Q: The target is a WYL domain-containing protein from Actinomycetes: MNTWPCQAEVILDRPAHEVIPYVRDGLVEALDSSRSRLQLGAWSWAGLAATLARWDADIEVVSPAELRAAFADLADRAKRAAGSGPAVRPLGE

The starting minibinder is: MRVYLVVKGNQLYFYIEDGDEVTAVFSFSVNASPERIKRAFSFLVRSKSFSREVMREIVRLYMEFASEHYDDEEAAKLAYRAFEEVLEELR

The predicted pose of the binder on its target:
């Protein structure tokens, strides 16, 4: 909520007590014993997605669509980093 | 339900407890602009996440902090402007 350009609302599959110490400039709410609602922002959508990806937990993007797009881009980069695409011409024979 | 303010590392942290467990934390920079503060509090009021009493306590705690922290009367005046509109929504 403190970052002007890119602000989002997400649901994170982590208890609030695990999330609270790492969130600044925002709101963390316990939804139940295992999930949290976060409202936070960043200077870029890619930066926000990366910040949220720090948790090894499922993330639901409540809003906005720009954050969903940033997660899609992140997934593509992560897939390429994992080597899921074949090397087209790494070396000749 | 209780509310308390912790100032740490140039951040304000408003802790909301239900019984003996923290159920929410709302935070922003000590140096947040009046517009940012107004947006934050107006969102909380409209979301109905917290009761009127909790929202009043959050505003009270911030005003107490602001009266002790700011050396600049202009900044305090802007903070009062941001809260006045929110307080009317809380009535």

All structures and outcomes here are computed predictions, not measurements.

In the binder's third strand, S27 makes a backbone hydrogen bond with target G26, and S29 makes one with target D25. Is the S27->T, S29->A design worth synthesizing for tighter binding?

A: Likely yes: it is predicted to bind better, and becomes the template. T27 keeps the backbone bond and adds contact with target V23, while A29 only grazes target R24 and D25. Binder Y13 now meets target I20, and binder R36 forms a salt bridge with D25. Threonine's branched side chain favors strands and may steady the pairing, though either substitution could be responsible.

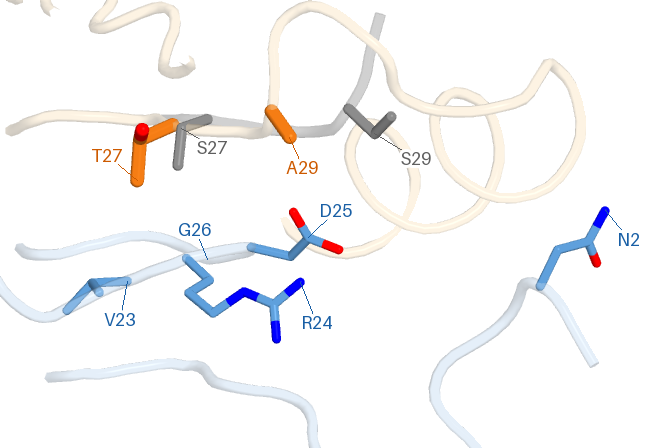
S27->T and S29->A near target V23, R24, D25 and G26, with old side chains gray, new ones orange and target residues blue. Here and below, any dashes link polar atoms that lie close in one sampled model; the description keeps to bonds found in a majority of the models.

Q: Binder T27 touches target V23, and F43, in the first helix, rests against target Q7, G26 and L40. How would T27->W with F43->Y change the interaction?

A: It is predicted to weaken it greatly. W27 spreads across the target from I20 to V28, and Y43 hydrogen-bonds to the backbone of target G41. These extra contacts don't explain the loss; the larger side chains may strain the fit.

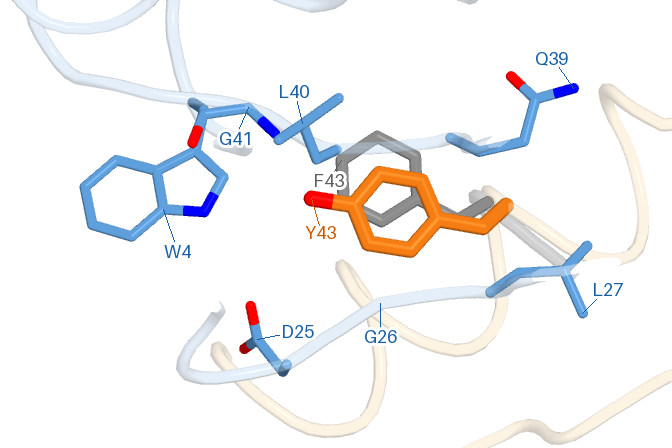
F43->Y near target G26, L27, Q39, L40 and G41.

Q: Binder Q11, in the second strand, lies against target R24 and hydrogen-bonds to its backbone. R46, in the first helix, has no lasting contact. Characterise the effect of Q11->K with R46->K.

A: Neutral: predicted binding is about the same, so the template stays. K11 still touches R24 and bonds to the backbone of target V23 instead, plausibly an even trade. K46 remains off the interface.

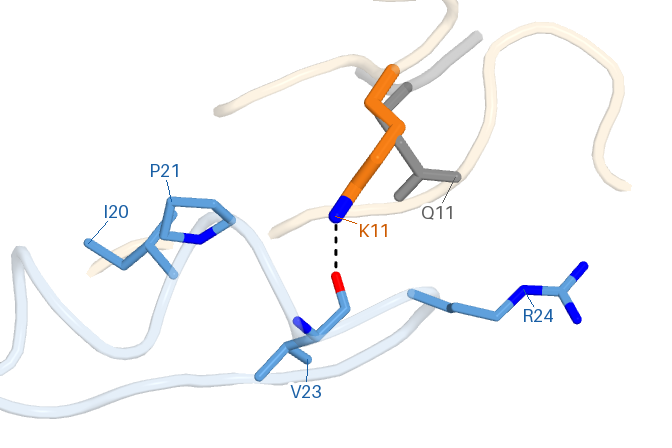
Q11->K near target V23 and R24.

Q: Binder T27 pairs with target G26 and touches V23, while binder F28 just brushes target R24 and D25. How would binding shift with T27->S and F28->R?

A: It would likely weaken sharply, and no reliable bound arrangement emerges. Serine gives up the V23 contact's possible source, threonine's methyl group, but the starting design docks with serine here. That casts suspicion on R28, whose charge may disturb the binder's own packing.

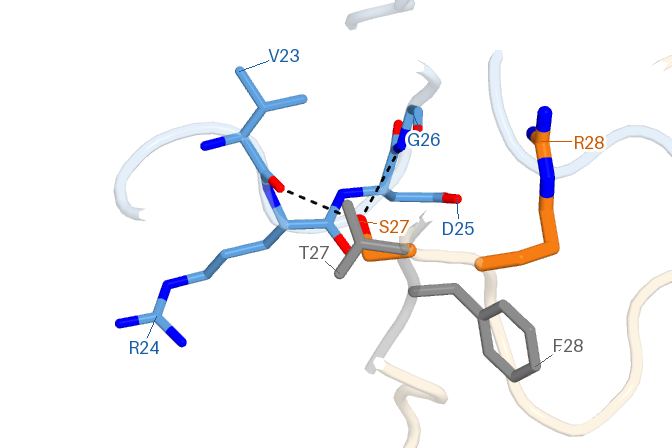
T27->S and F28->R near target V23, R24, D25 and G26.

Q: Binder A24, in the third strand, touches target E29, and R39, in the first helix, touches target T3. Statement: A24->K with R39->H would impair recognition. True?

A: True, recognition is predicted to suffer. K24 touches target L27 and E29 without forming a salt bridge, and H39 touches target N2 and T3. Binder S49 loses its hydrogen bond to E29, perhaps because lysine crowds that spot.

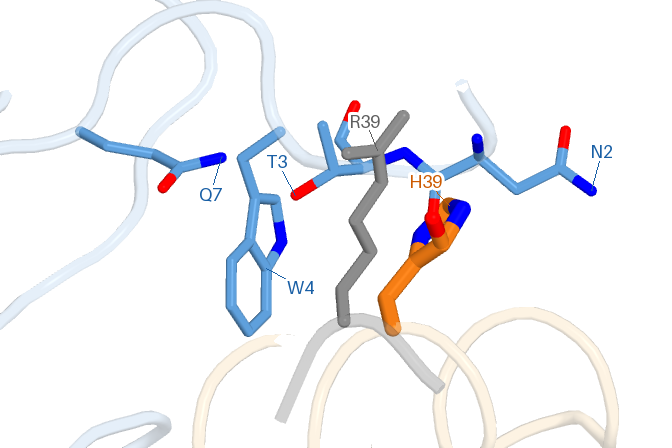
R39->H near target N2 and T3.

Q: Binder A24 sits against target E29, and F43 against target Q7, G26 and L40. Is A24->Q with F43->Y worth making?

A: No, it probably binds far worse, and the binder has no dependable placement. Both substitutions add size and polarity at the interface. Each position has now been enlarged in two poorer designs, but never alone.

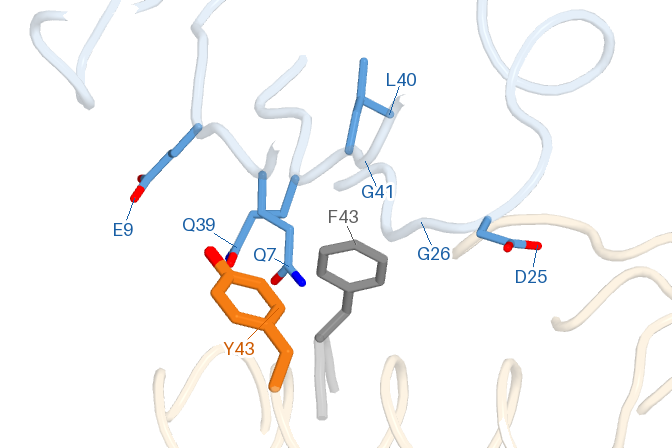
F43->Y laid onto the template's pose, near target Q7, G26, Q39 and L40.

Q: Binder Q11 bonds to the backbone of target R24, and E35, in the first helix, skims target T3. How would Q11->E with E35->F change the interaction?

A: The prediction is a much weaker interaction. E11 forms a salt bridge with R24 but loses the backbone bond and sits near the like charge of target D25. F35 still only skims T3. Glutamate cannot donate a hydrogen bond as glutamine does, and repulsion may outweigh its new bridge.

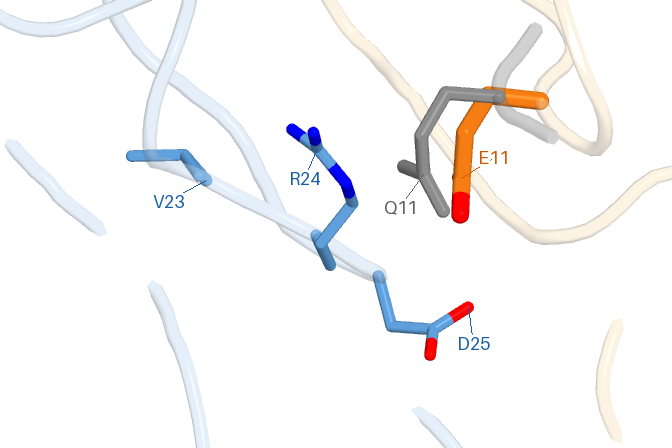
Q11->E near target R24 and D25.

Q: Binder T27 contacts target V23 and G26, and F43 contacts target Q7, G26 and L40. Characterise T27->I with F43->S.

A: Neutral: modelled binding is essentially unaltered. Isoleucine, branched like threonine, keeps the same contacts, while S43 loses touch with the target. The ring therefore seems dispensable here, unless isoleucine offsets its loss.

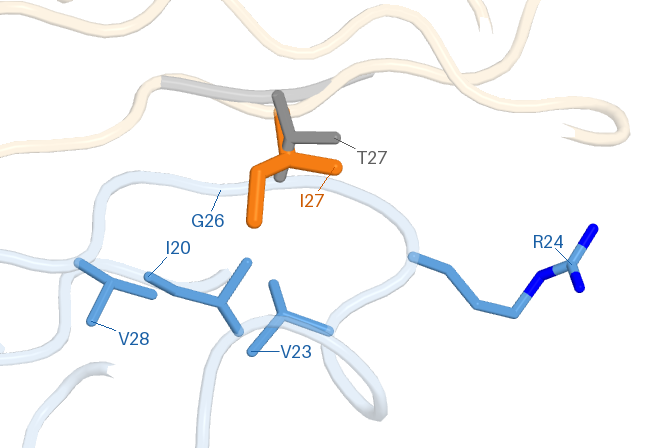
T27->I near target V23 and G26.

Q: Binder Y15, in the second strand, grazes target I20, and R36, in the first helix, forms the salt bridge with target D25. How would binding shift with Y15->N and R36->G?

A: It would probably not shift. Neither new residue holds a contact. The bridge may be worth little, as is common where water competes for the charges.

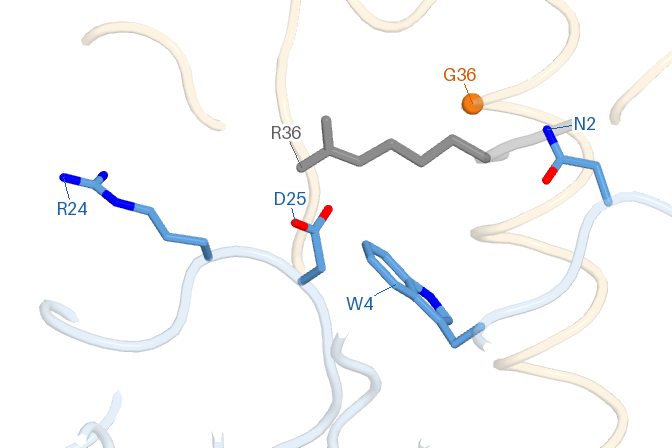
R36->G near target W4, R24 and D25.

Q: Binder F26, in the third strand, lightly touches target G26 and L27, and R36 bridges to target D25. Statement: F26->D with R36->H would impair recognition. True?

A: True, and severely so in the prediction, which finds no convincing complex. Since R36 can be replaced by glycine, D26 is the likelier cause. Aspartate suits strands poorly and would put a charge beside the target's nonpolar L27.

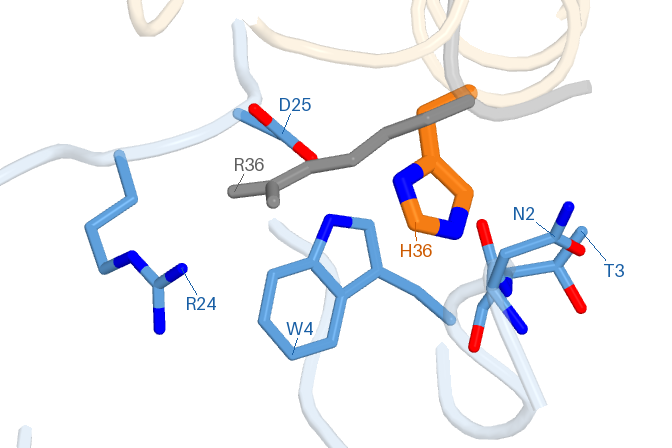
R36->H laid onto the template's pose, near target N2, T3, W4 and D25.

Q: Binder Y13, in the second strand, leans on target I20, and R39 on target T3. Is Y13->L with R39->D worth synthesizing?

A: Probably not; predicted binding looks unchanged. L13 leaves I20, while D39 still touches T3 despite the reversed charge. New contacts from binder Q11 and T27 around target R24 may compensate.

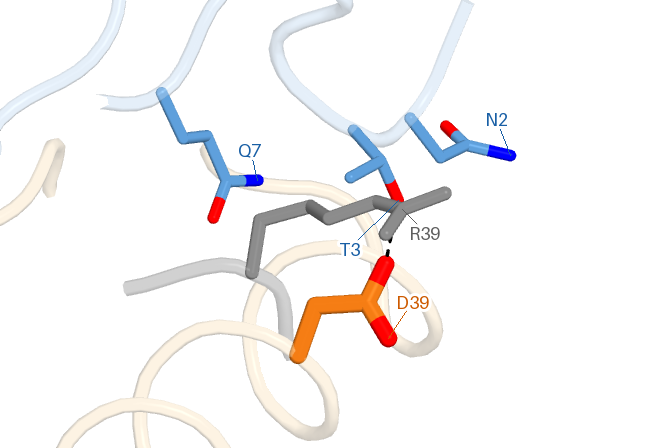
R39->D near target N2 and T3.

Q: Binder T23, in the third strand, shares a backbone hydrogen bond with target A30, and loop residue N31 has no regular contact. How would T23->V with N31->D change the interaction?

A: It is expected to strengthen it, and this design becomes the template. Binder V23 keeps the backbone bond, and D31 stays clear of the target. The gains lie elsewhere: binder S33 bonds to the backbone of target N2, and F43 reaches target W4 and L27. Valine may firm up the strand, or aspartate may settle the loop before the helix.

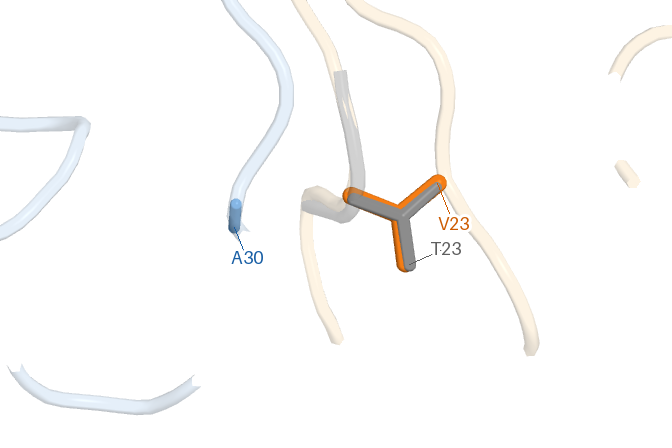
T23->V beside target A30.

Q: Binder E73 and L78, in the third helix, have no persistent target contact. Characterise E73->P with L78->R.

A: Neutral: computed binding is much the same. Both new residues stay away from the target, which probably explains it, though this says little about the binder's stability.

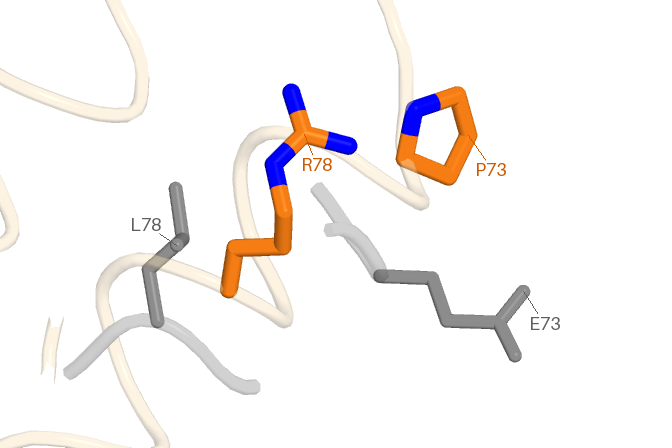
E73->P and L78->R, with no target residue close enough to draw.

Q: Binder F26 now rests on target L27, and loop residue S49 brushes target E29. How would binding shift with F26->I and S49->V?

A: It would likely weaken a great deal. Both new side chains make only glancing contacts, and binder S33 and R39 lose their bonds to the backbone of target N2 and W4. Isoleucine is nonpolar too, so the ring's shape may matter, although V49 could share the blame.

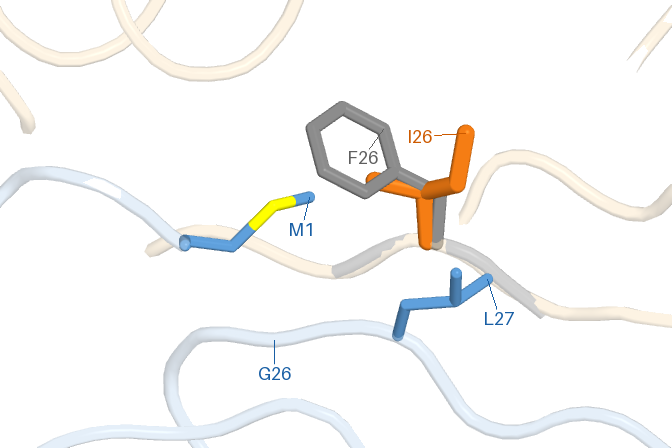
F26->I near target M1, G26 and L27.

Q: Binder Q11 bonds to the backbone of target R24, while R39 lies along target T3 and W4 and bonds to the W4 backbone. Statement: Q11->R with R39->S would impair recognition. True?

A: True, modelled recognition declines. R11 keeps the backbone bond and bridges to target D25, but sits near the positive R24, and binder R36 loses its own bridge. S39 bonds to T3 and no longer reaches W4. Repulsion or the lost W4 contact could be the cost.

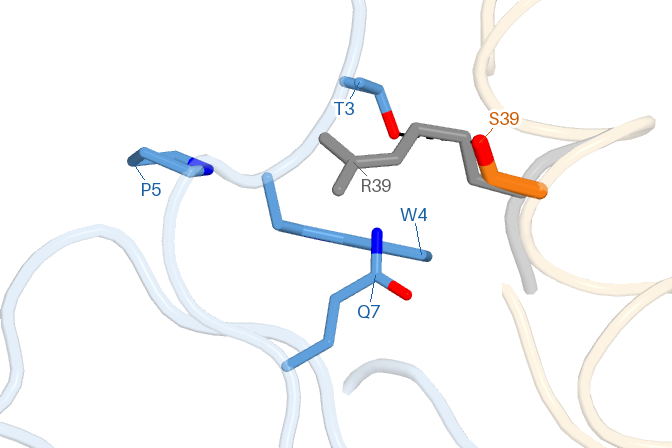
R39->S near target T3 and W4.

Q: Binder R36 covers target N2, T3 and W4 and bridges to D25. Binder F43 nestles among target W4, Q7, G26, L27, Q39 and L40. Is R36->Y with F43->Y worth making?

A: No, it probably binds much worse. Y36 keeps only N2, and Y43 loses W4, Q7 and L27. Every design with Y43 has fared far worse, whereas serine is tolerated, suggesting that the site lacks room for a hydroxyl on the ring's tip.

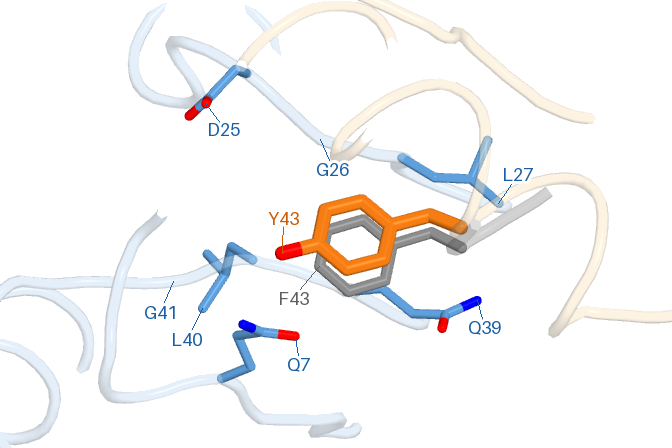
F43->Y near target G26, Q39 and L40.

Q: In the binder's first helix, A40 grazes target W4 and S47 hydrogen-bonds to target E29. How would A40->L with S47->E change the interaction?

A: It is predicted to weaken it markedly. L40 presses against target W4 and D25, and E47 replaces a hydrogen bond with a negative charge next to E29. Repulsion is a plausible cause, and leucine's bulk may also displace the helix, since the bonds to target N2 and W4 disappear.

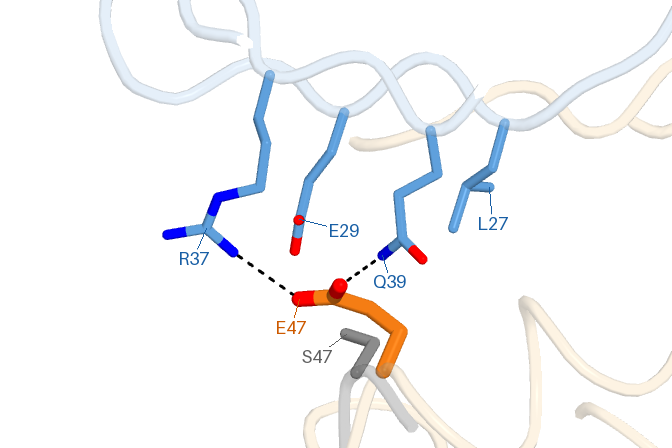
S47->E near target L27, E29 and Q39.

Q: Binder Q11 bonds to the backbone of target R24, and Y13 touches target I20. Characterise Q11->R with Y13->L.

A: Unfavourable: predicted binding suffers. R11 bonds instead to the backbone of target I20, P21 and V23, L13 hardly reaches I20, and the bonds to target N2 and W4 are lost. Leucine is tolerated in an earlier design, so arginine, present in two poorer ones, is the stronger suspect.

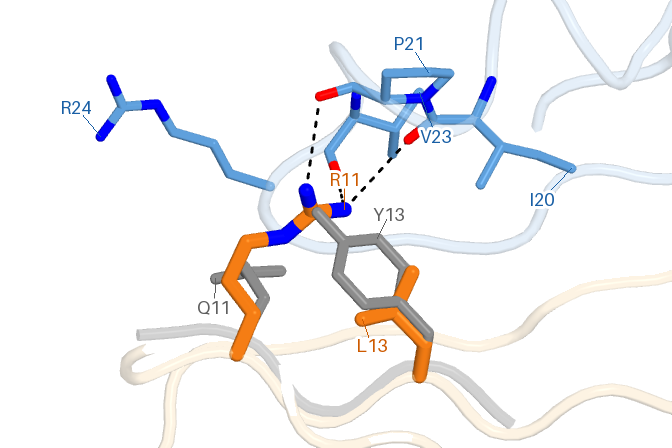
Q11->R and Y13->L near target I20, P21, V23 and R24.

Q: Which design is best overall?

A: The template carrying T23->V, S27->T, S29->A and N31->D, which is predicted to bind far better than the starting design: MRVYLVVKGNQLYFYIEDGDEVVAVFTFAVDASPERIKRAFSFLVRSKSFSREVMREIVRLYMEFASEHYDDEEAAKLAYRAFEEVLEELR

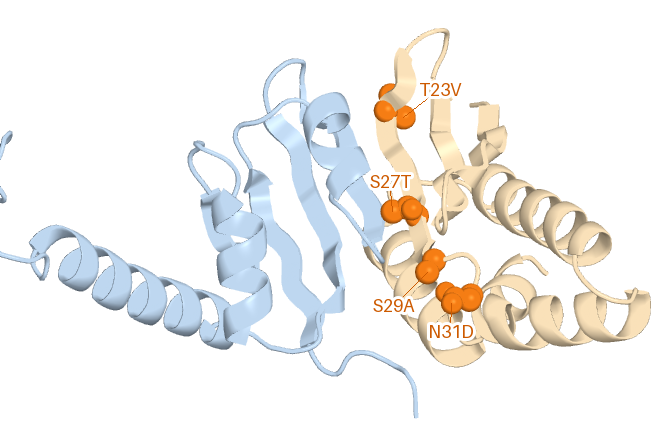
The final complex, with the target pale blue, the binder pale orange and side chains that differ from the start as orange spheres.

Q: What does this target want from a binder?

A: The predictions favor a strand whose backbone, at binder positions 23, 25, 27 and 29, pairs with target A30, V28, G26 and D25. Branched side chains suit it: valine at 23 and 25, and threonine or isoleucine at 27. They also favor small alanine at 24, phenylalanine at 26 against target L27, and glutamine at 11, or equally lysine, to bond with the backbone around target R24.

Along the helix, the favored design has F43 against target W4, L27 and L40, a small residue at 40, and serine at 47 for target E29. Binder R36 and R39 cover the target's N-terminal residues, though they, F43 and Y13 can each be replaced in some combination.

The predictions argue against tyrosine at 43, tryptophan at 27, arginine at 11 or 28, aspartate or isoleucine at 26, and acidic residues facing target D25 or E29. Because substitutions come in pairs, each of these preferences is an inference.